Researcher: The target is a DUF4446 domain-containing protein from Caldisalinibacter kiritimatiensis, possibly just one domain of it. Its site is mostly loops, bordered by strand and helix residues, and the binder is a nanobody.

Target sequence: MKNVKNELVNIKEYCKDIDSRLKLSVQKVGIIRYNAFDDMGSDLSFSIALLDENLNGVVISTIFGRNESNTYAKPIIEGKSKYNLSVEELQAIDKAKENGMSSRIATRVS

Starting nanobody: DVQLVESGGGLVQPGGSLRLSCAASESIAKRARLAWYRQGPGEQRELVAVILKGGSTFYADSVKGRFTISRDNAKNMVYLLMSNLRPEDTAVYYCNRDPNDPWGQGTQVTVSS

The two are predicted to dock like this:
């Protein structure tokens, strides 16, 4: 009786630890592709949001132009950044929120 | 390459209106997007409104229904019509094509009784 209870307590604590660490993994990903200039012919530019459960992570953007391309990486903390975000970067974050891992543990209660 | 100059700011009472202007040194007709940002006292600069080449618009939730962005490609102008202004709209307003480009001086809007 006590040995089984102690094992259950240990398993519960282990599961809580796993859940806490899982929330820190990248699990919300959003991608927006666009054409930054009319003369490119296709949507080569992009913004990608890579966020954890708490909306911490990074947005990476590459802007393709005819003569150059530029890549920017902007830290995201609780869905916000200290750097100015473009509309595409904001849309990537919003899309990442929609595409978050459906990690809801199914409620066994019918 | 392209210079963007903001104007039209000022002091206005709550509930009032202002139209901000952004003059471009070159044609804006081909630009995929043009935007207004603002920075309040002690705050980070935030996106306010965007107009895409096709005419679609995006607004921050805090200004939706009160602000209208427009463009006049013939005059190389971008406008922000601000209505029903509130004290929290007090900020320096900037127009921009890309937030990674250099920022202009902006135009101050102050909403106060």
């Amino acid at each position: 009786m006590k040995n089984v209870k102690n094992e259950l307590v240990n398993i519960k604590e282990y599961c809580k630890d796993i859940d806490s660490r899982l929330k820190l993994s990248v699990q919300k990903v959003g991608i927006i592709r666009y054409n930054a200039f009319d003369d490119m012919g296709s949507d080569l530019s992009f913004s990608i949001a890579l966020l954890d459960e708490n909306l911490n992570g990074v947005v990476i953007s590459t802007i393709f132009g005819r003569n150059e391309s530029n890549t920017y990486a902007k830290p995201i903390i609780e869905g916000k950044s200290k750097y100015n975000l473009s509309v595409e970067e904001l849309q990537a974050i919003d899309k990442a929120k929609e595409n978050g891992m459906s990690s809801r543990i199914a409620t066994r209660v019918s | 390459d392209v210079q963007l100059v903001e104007s039209g700011g000022g002091l206005v009472q709550p509930g009032g209106s202002l139209r901000l202007s952004c003059a471009a040194s070159e044609s804006i007709a081909k630009r995929a997007r043009l935007a207004w940002y603002r920075q309040g006292p002690g705050e980070q600069r935030e996106l306010v409104a965007v107009i895409l080449k096709g005419g679609s618009t995006f607004y921050a939730d805090s200004v939706k229904g009160r602000f209208t962005i427009s463009r006049d490609n013939a005059k190389n102008m971008v406008y922000l019509l601000m209505s029903n202004l509130r004290p929290e709209d007090t900020a320096v307003y900037y127009c921009n094509r890309d937030p990674n480009d250099p920022w202009g001086q902006g135009t101050q809007v102050t909403v106060s009784s």

How do they meet?

Modeller: Every structure and change in binding here is computed, not measured. Numbering is sequential along each chain, with no antibody scheme.

In the binder's CDR1, Lys30, Arg31 and Ala32 lie along the target loop from Ala36 to Asp38, and Arg33 forms a salt bridge with target Glu88. CDR2 pairs Lys53 with target Asp38 and sets Val50 against target Val87. In CDR3, Pro99 rests on target Asn84, Leu85 and Ser86, while Asn100 meets target Tyr72 and Lys74. Framework residues contribute too. This design is our first baseline, the best so far, on which each mutant is built.

Researcher: Is Arg31Phe with Pro99Ala expected to increase the binder's affinity?

Modeller: No; a large decrease is expected. Arg31 lies against target Phe37, and Pro99 against the target's Asn84 loop, but the mutant cannot be placed reliably. Losing proline's rigid ring may loosen CDR3, though either edit could be responsible.

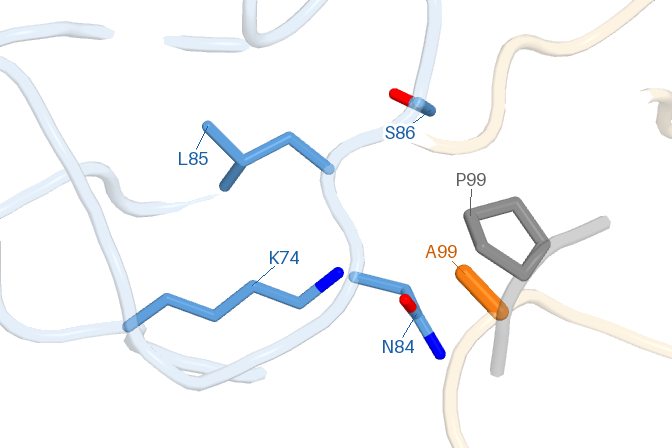
Pro99Ala, with the old side chain gray, the new one orange, and target Lys74, Asn84, Leu85 and Ser86 blue. Each close-up shows one of several predicted models, with close polar atoms joined by dashes; the discussion ignores those that don't recur across predictions.

Researcher: Is Ala29Val with Arg31Tyr a gain or a loss for binding?

Modeller: A predicted gain, and both CDR1 edits enter the baseline. Position 29 has no stable contact before or after. Tyr31 only grazes target Ala36, whereas arginine rests on target Phe37, so the contacts do not explain the improvement.

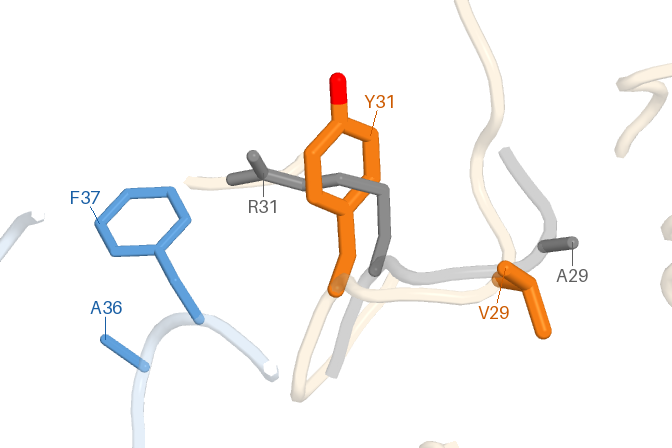
Arg31Tyr and Ala29Val, shown with target Ala36 and Phe37.

Researcher: Is binding diminished with Ala32Ile and Arg33Leu?

Modeller: Yes, predicted binding is greatly diminished, and no dependable pose emerges. In the baseline, Ala32 shares a backbone hydrogen bond with target Ala36, a close approach that isoleucine may crowd. Leucine, being uncharged, cannot reproduce Arg33's salt bridge to target Glu88.

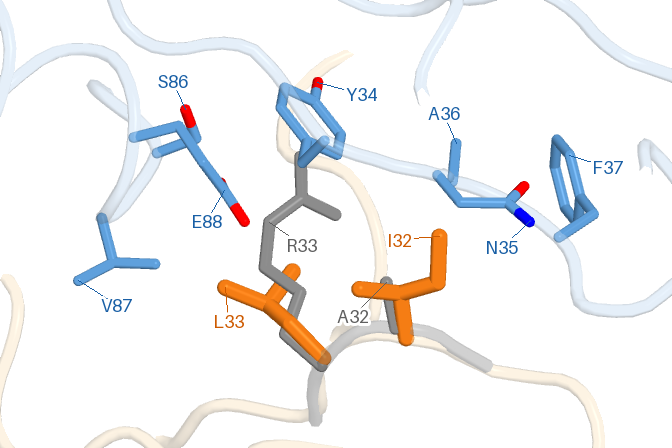
Arg33Leu and Ala32Ile overlaid on the baseline pose, with target Ala36, Val87 and Glu88.

Researcher: Do Lys53Ser and Asn100Phe give better affinity than the baseline has?

Modeller: No, far poorer predicted affinity, with the binder's placement uncertain. Serine lacks the charge that pairs Lys53 with target Asp38. Asn100 sits against target Tyr72 and hydrogen-bonds to target Lys74, a bond phenylalanine's side chain cannot make. Either loss could matter.

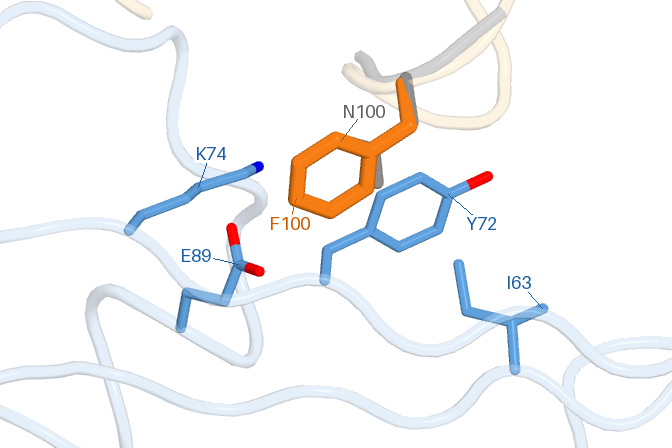
Asn100Phe overlaid on the baseline pose, with target Ile63, Tyr72 and Lys74.

Researcher: Should we expect Arg33His with Arg97Ile to raise affinity?

Modeller: No; a steep fall is expected, without a trustworthy pose. Arg97, in CDR3, only brushes target Phe37, while Arg33 pairs with target Glu88. Histidine is shorter and mostly neutral, so losing that salt bridge is a plausible cause, though not an isolated one.

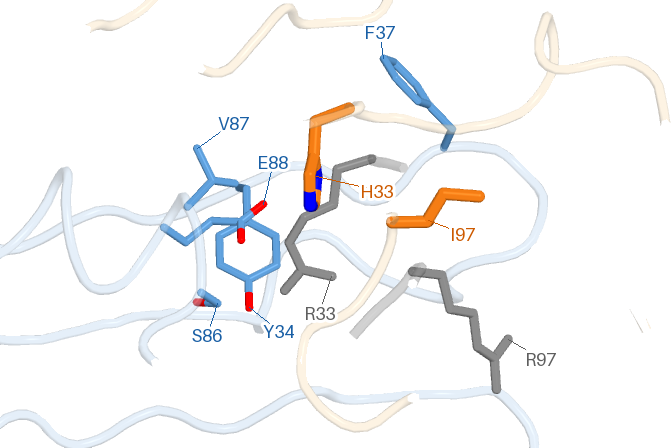
Arg33His and Arg97Ile, shown with target Tyr34, Phe37 and Glu88.

Researcher: In your view, is Lys30Ser with Asn100Arg a gain or a loss?

Modeller: A large predicted loss, and the new contacts are unresolved. Serine may be too short to keep Lys30's contact with target Asp38. Arginine would bring a positive charge toward target Lys74, Asn100's hydrogen-bond partner, and might be repelled.

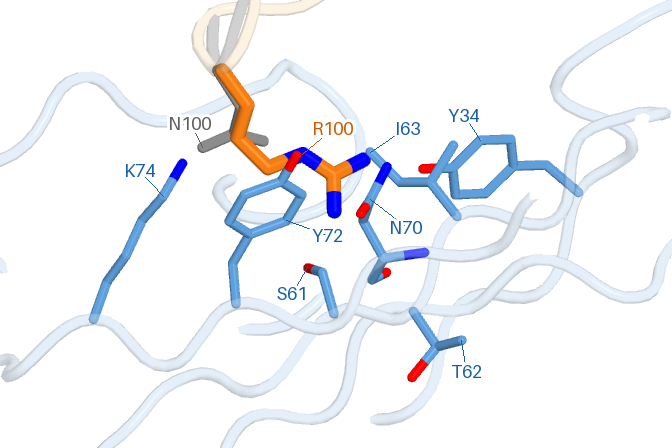
Asn100Arg overlaid on the baseline pose, with target Ile63, Tyr72 and Lys74.

Researcher: Do Phe58Tyr and Pro99Asn weaken binding?

Modeller: Yes, severely, in a prediction that settles on no clear pose. Phe58 in CDR2 meets target Val87, and Pro99 meets target Asn84 and Ser86. Both edits add polarity to nonpolar side chains, which may spoil that packing.

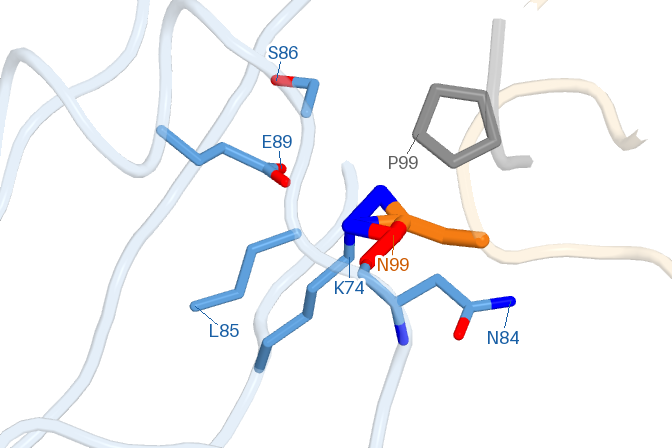
Pro99Asn, shown with target Asn84, Leu85 and Ser86.

Researcher: Does Lys30Arg with Asn100Arg improve on the baseline's affinity?

Modeller: No, computed affinity is much poorer, and the pose is unreliable. This time position 30 keeps a positive charge to offer target Asp38. That points suspicion toward replacing Asn100, with its hydrogen bond to target Lys74.

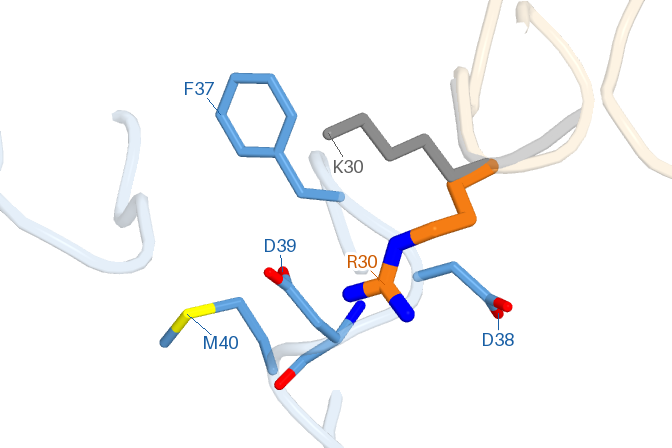
Lys30Arg overlaid on the baseline pose, with target Phe37, Asp38 and Asp39.

Researcher: Is higher affinity expected from Tyr31Gly with Phe58Asp?

Modeller: No; much lower affinity is expected, with no convincing placement. Tyr31 has only a light contact with target Ala36, but glycine could make CDR1 too flexible. Aspartate replaces the ring against target Val87 with a charge, probably a poor match for that hydrophobic surface.

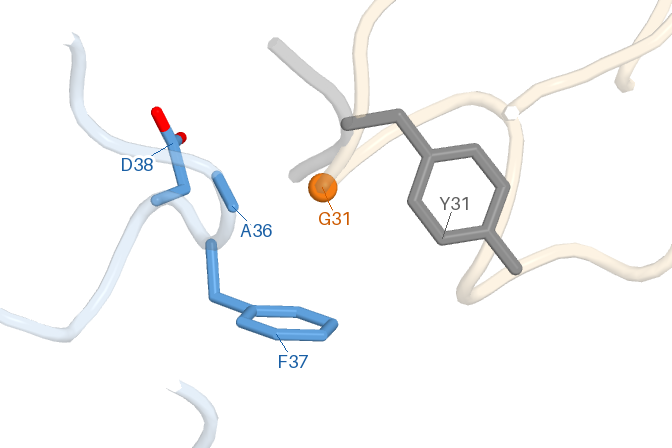
Tyr31Gly, shown with target Ala36, Phe37 and Asp38.

Researcher: Would you call Lys30Arg with Leu52Ile a gain or a loss?

Modeller: Seemingly neither; the prediction is a wash, so the baseline stays. Lys30 rests on target Asp38, whereas arginine skims it and target Ala36. Position 52, in CDR2, holds no lasting contact either way. Arginine's apparent tolerance here strengthens the case against Asn100Arg.

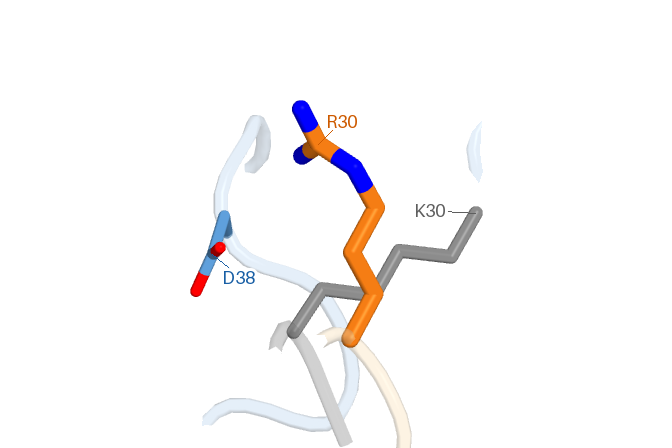
Lys30Arg, shown with target Asp38.

Researcher: Is binding reduced in the mutant carrying Tyr31Ser and Asn100Lys?

Modeller: Yes, modelled binding drops sharply, and the arrangement is uncertain. Serine removes the ring that grazes target Ala36. Lysine would put a like charge near target Lys74, where neutral Asn100 makes a hydrogen bond. Both may contribute.

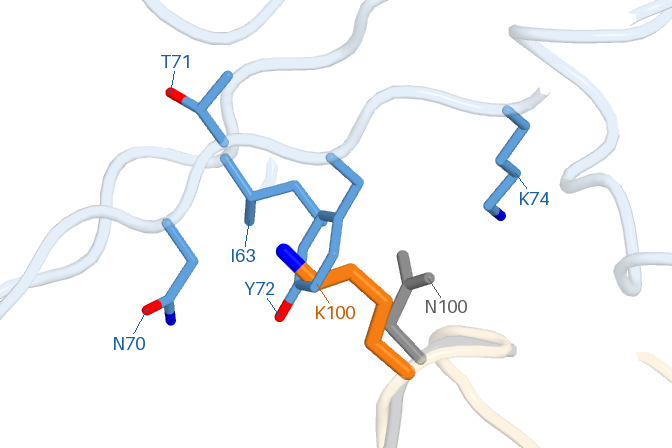
Asn100Lys overlaid on the baseline pose, with target Ile63, Tyr72 and Lys74.

Researcher: Do Ala32Thr and Arg97Met give better affinity than the baseline?

Modeller: No, poorer predicted affinity. Thr32 touches target Asn35 and Ala36 and hydrogen-bonds to the former's backbone, but alanine's backbone bond to target Ala36 is gone. Met97 loses arginine's faint contact with target Phe37. The new hydrogen bond may not repay what is lost.

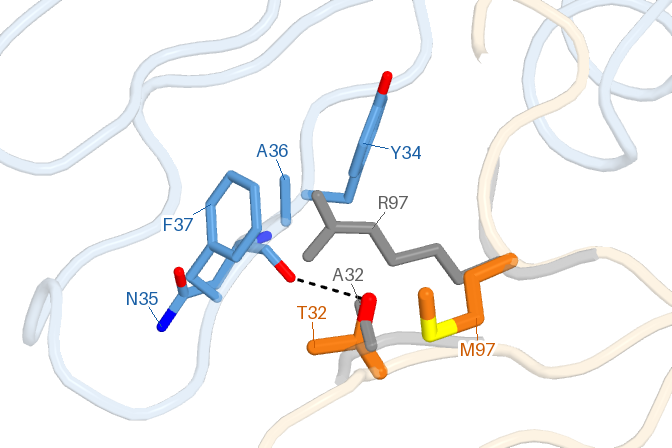
Ala32Thr and Arg97Met, shown with target Asn35, Ala36 and Phe37.

Researcher: Is Val50Ala with Asp98Gln expected to increase affinity?

Modeller: No; a large decrease is expected. Ala50 still meets target Val87, and position 98 in CDR3 still just reaches target Ile63. Elsewhere, framework Gln44 loses a hydrogen bond to the backbone of target Lys82. Alanine may cover the valine less well, but these modest changes hardly explain so large a drop.

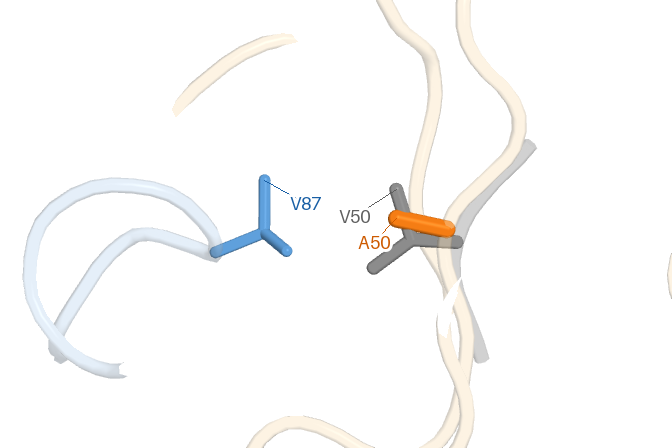
Val50Ala, shown with target Val87.

Researcher: Is Leu52Phe with Lys53Arg a gain or a loss?

Modeller: A computed gain, so both join the baseline. Phe52 reaches target Val87, where leucine has no stable contact. Arg53 keeps the salt bridge to target Asp38 and adds hydrogen bonds to the backbone of target Asn35 and Ala36. Together, the broader ring and arginine's extra donors may outweigh Gln44's lost packing against target Lys82.

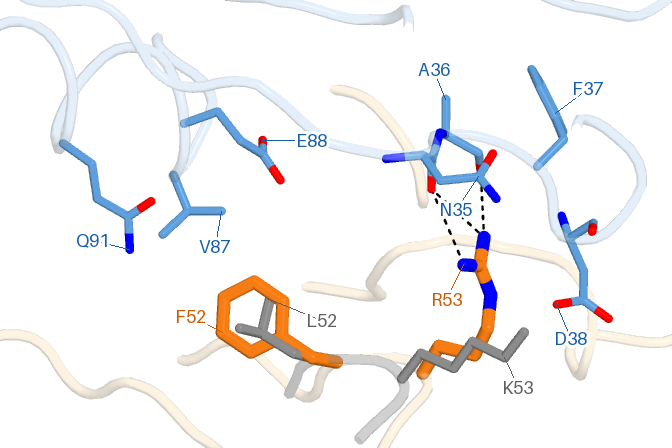
Lys53Arg and Leu52Phe, shown with target Asn35, Ala36, Asp38 and Val87.

Researcher: Is binding diminished by Lys30Arg with Arg97Tyr?

Modeller: No; it is predicted to be enhanced, and both edits are carried forward. Lys30 by now shares a backbone hydrogen bond with target Asp38. Arginine keeps it, packs there, and forms salt bridges with target Asp38 and Asp39. Tyr97 gives up arginine's light touch on target Phe37, while binder Arg33 gains contact with target Val87. The charge pairing may help, but it is absent from the earlier Lys30Arg and Leu52Ile mutant, so it may depend on the surrounding edits.

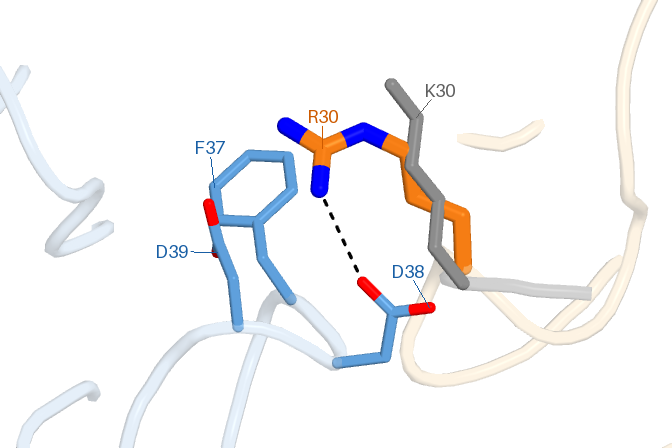
Lys30Arg, shown with target Phe37, Asp38 and Asp39.

Researcher: Do Arg30Lys and Asn100Phe give better affinity than this baseline?

Modeller: No, far poorer modelled affinity, with no secure pose. Returning to lysine may forfeit the salt bridges to target Asp38 and Asp39. Phenylalanine again removes the amide beside target Tyr72 and Lys74.

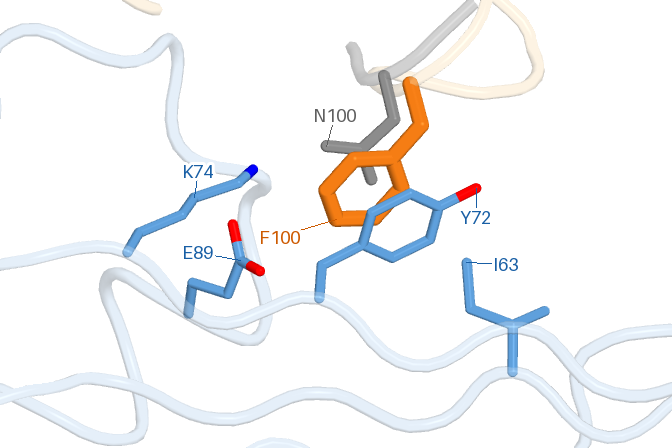
Asn100Phe overlaid on the baseline pose, with target Tyr72, Lys74 and Glu89.

Researcher: Which design is best overall?

Modeller: The one combining Ala29Val, Lys30Arg, Arg31Tyr, Leu52Phe, Lys53Arg and Arg97Tyr. It is predicted to bind far better than the start, with moderate confidence in its interface. In this model, Tyr31 rests on target Phe37, and Arg53 keeps its hydrogen bonds to the target backbone but not its salt bridge.

Final sequence: DVQLVESGGGLVQPGGSLRLSCAASESIVRYARLAWYRQGPGEQRELVAVIFRGGSTFYADSVKGRFTISRDNAKNMVYLLMSNLRPEDTAVYYCNYDPNDPWGQGTQVTVSS

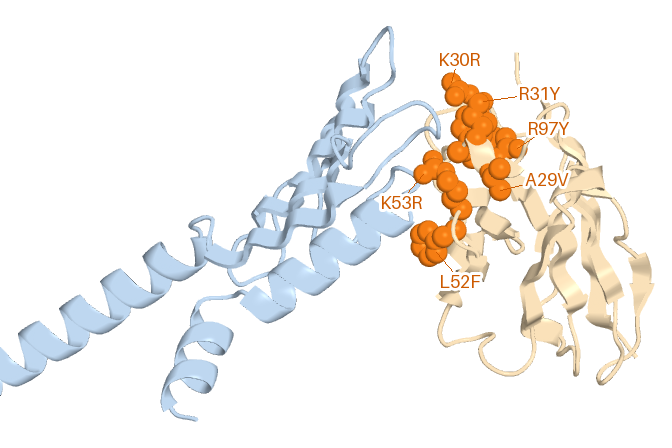
The whole final complex, with the target pale blue, the binder pale orange, and side chains that differ from the start as orange spheres.

Researcher: What does this target want from a binder?

Modeller: Along the target loop from Asn35 to Asp39, the predictions favor arginine at binder position 30 for the acidic side chains, arginine at 53 for the backbone, and a small alanine at 32. Around target Val87, they favor a hydrophobic cluster of binder Leu47, Val50, Phe52 and Phe58, with Arg33 pairing with neighbouring target Glu88. They also favor binder Pro99 against target Asn84 and Ser86, and neutral, polar Asn100 at target Tyr72 and Lys74. Framework Tyr37, Gln44, Arg45 and Trp103 line the target loop from Ser81 to Leu85, though no edit tests them.

The predictions disfavor mutants that enlarge binder position 32, remove the charge at 33, shrink 50, make 58 more polar, replace Pro99, or put an aromatic or positive side chain at 100. Because all edits come in pairs, each preference is an inference, with keeping Asn100 the most repeatedly supported.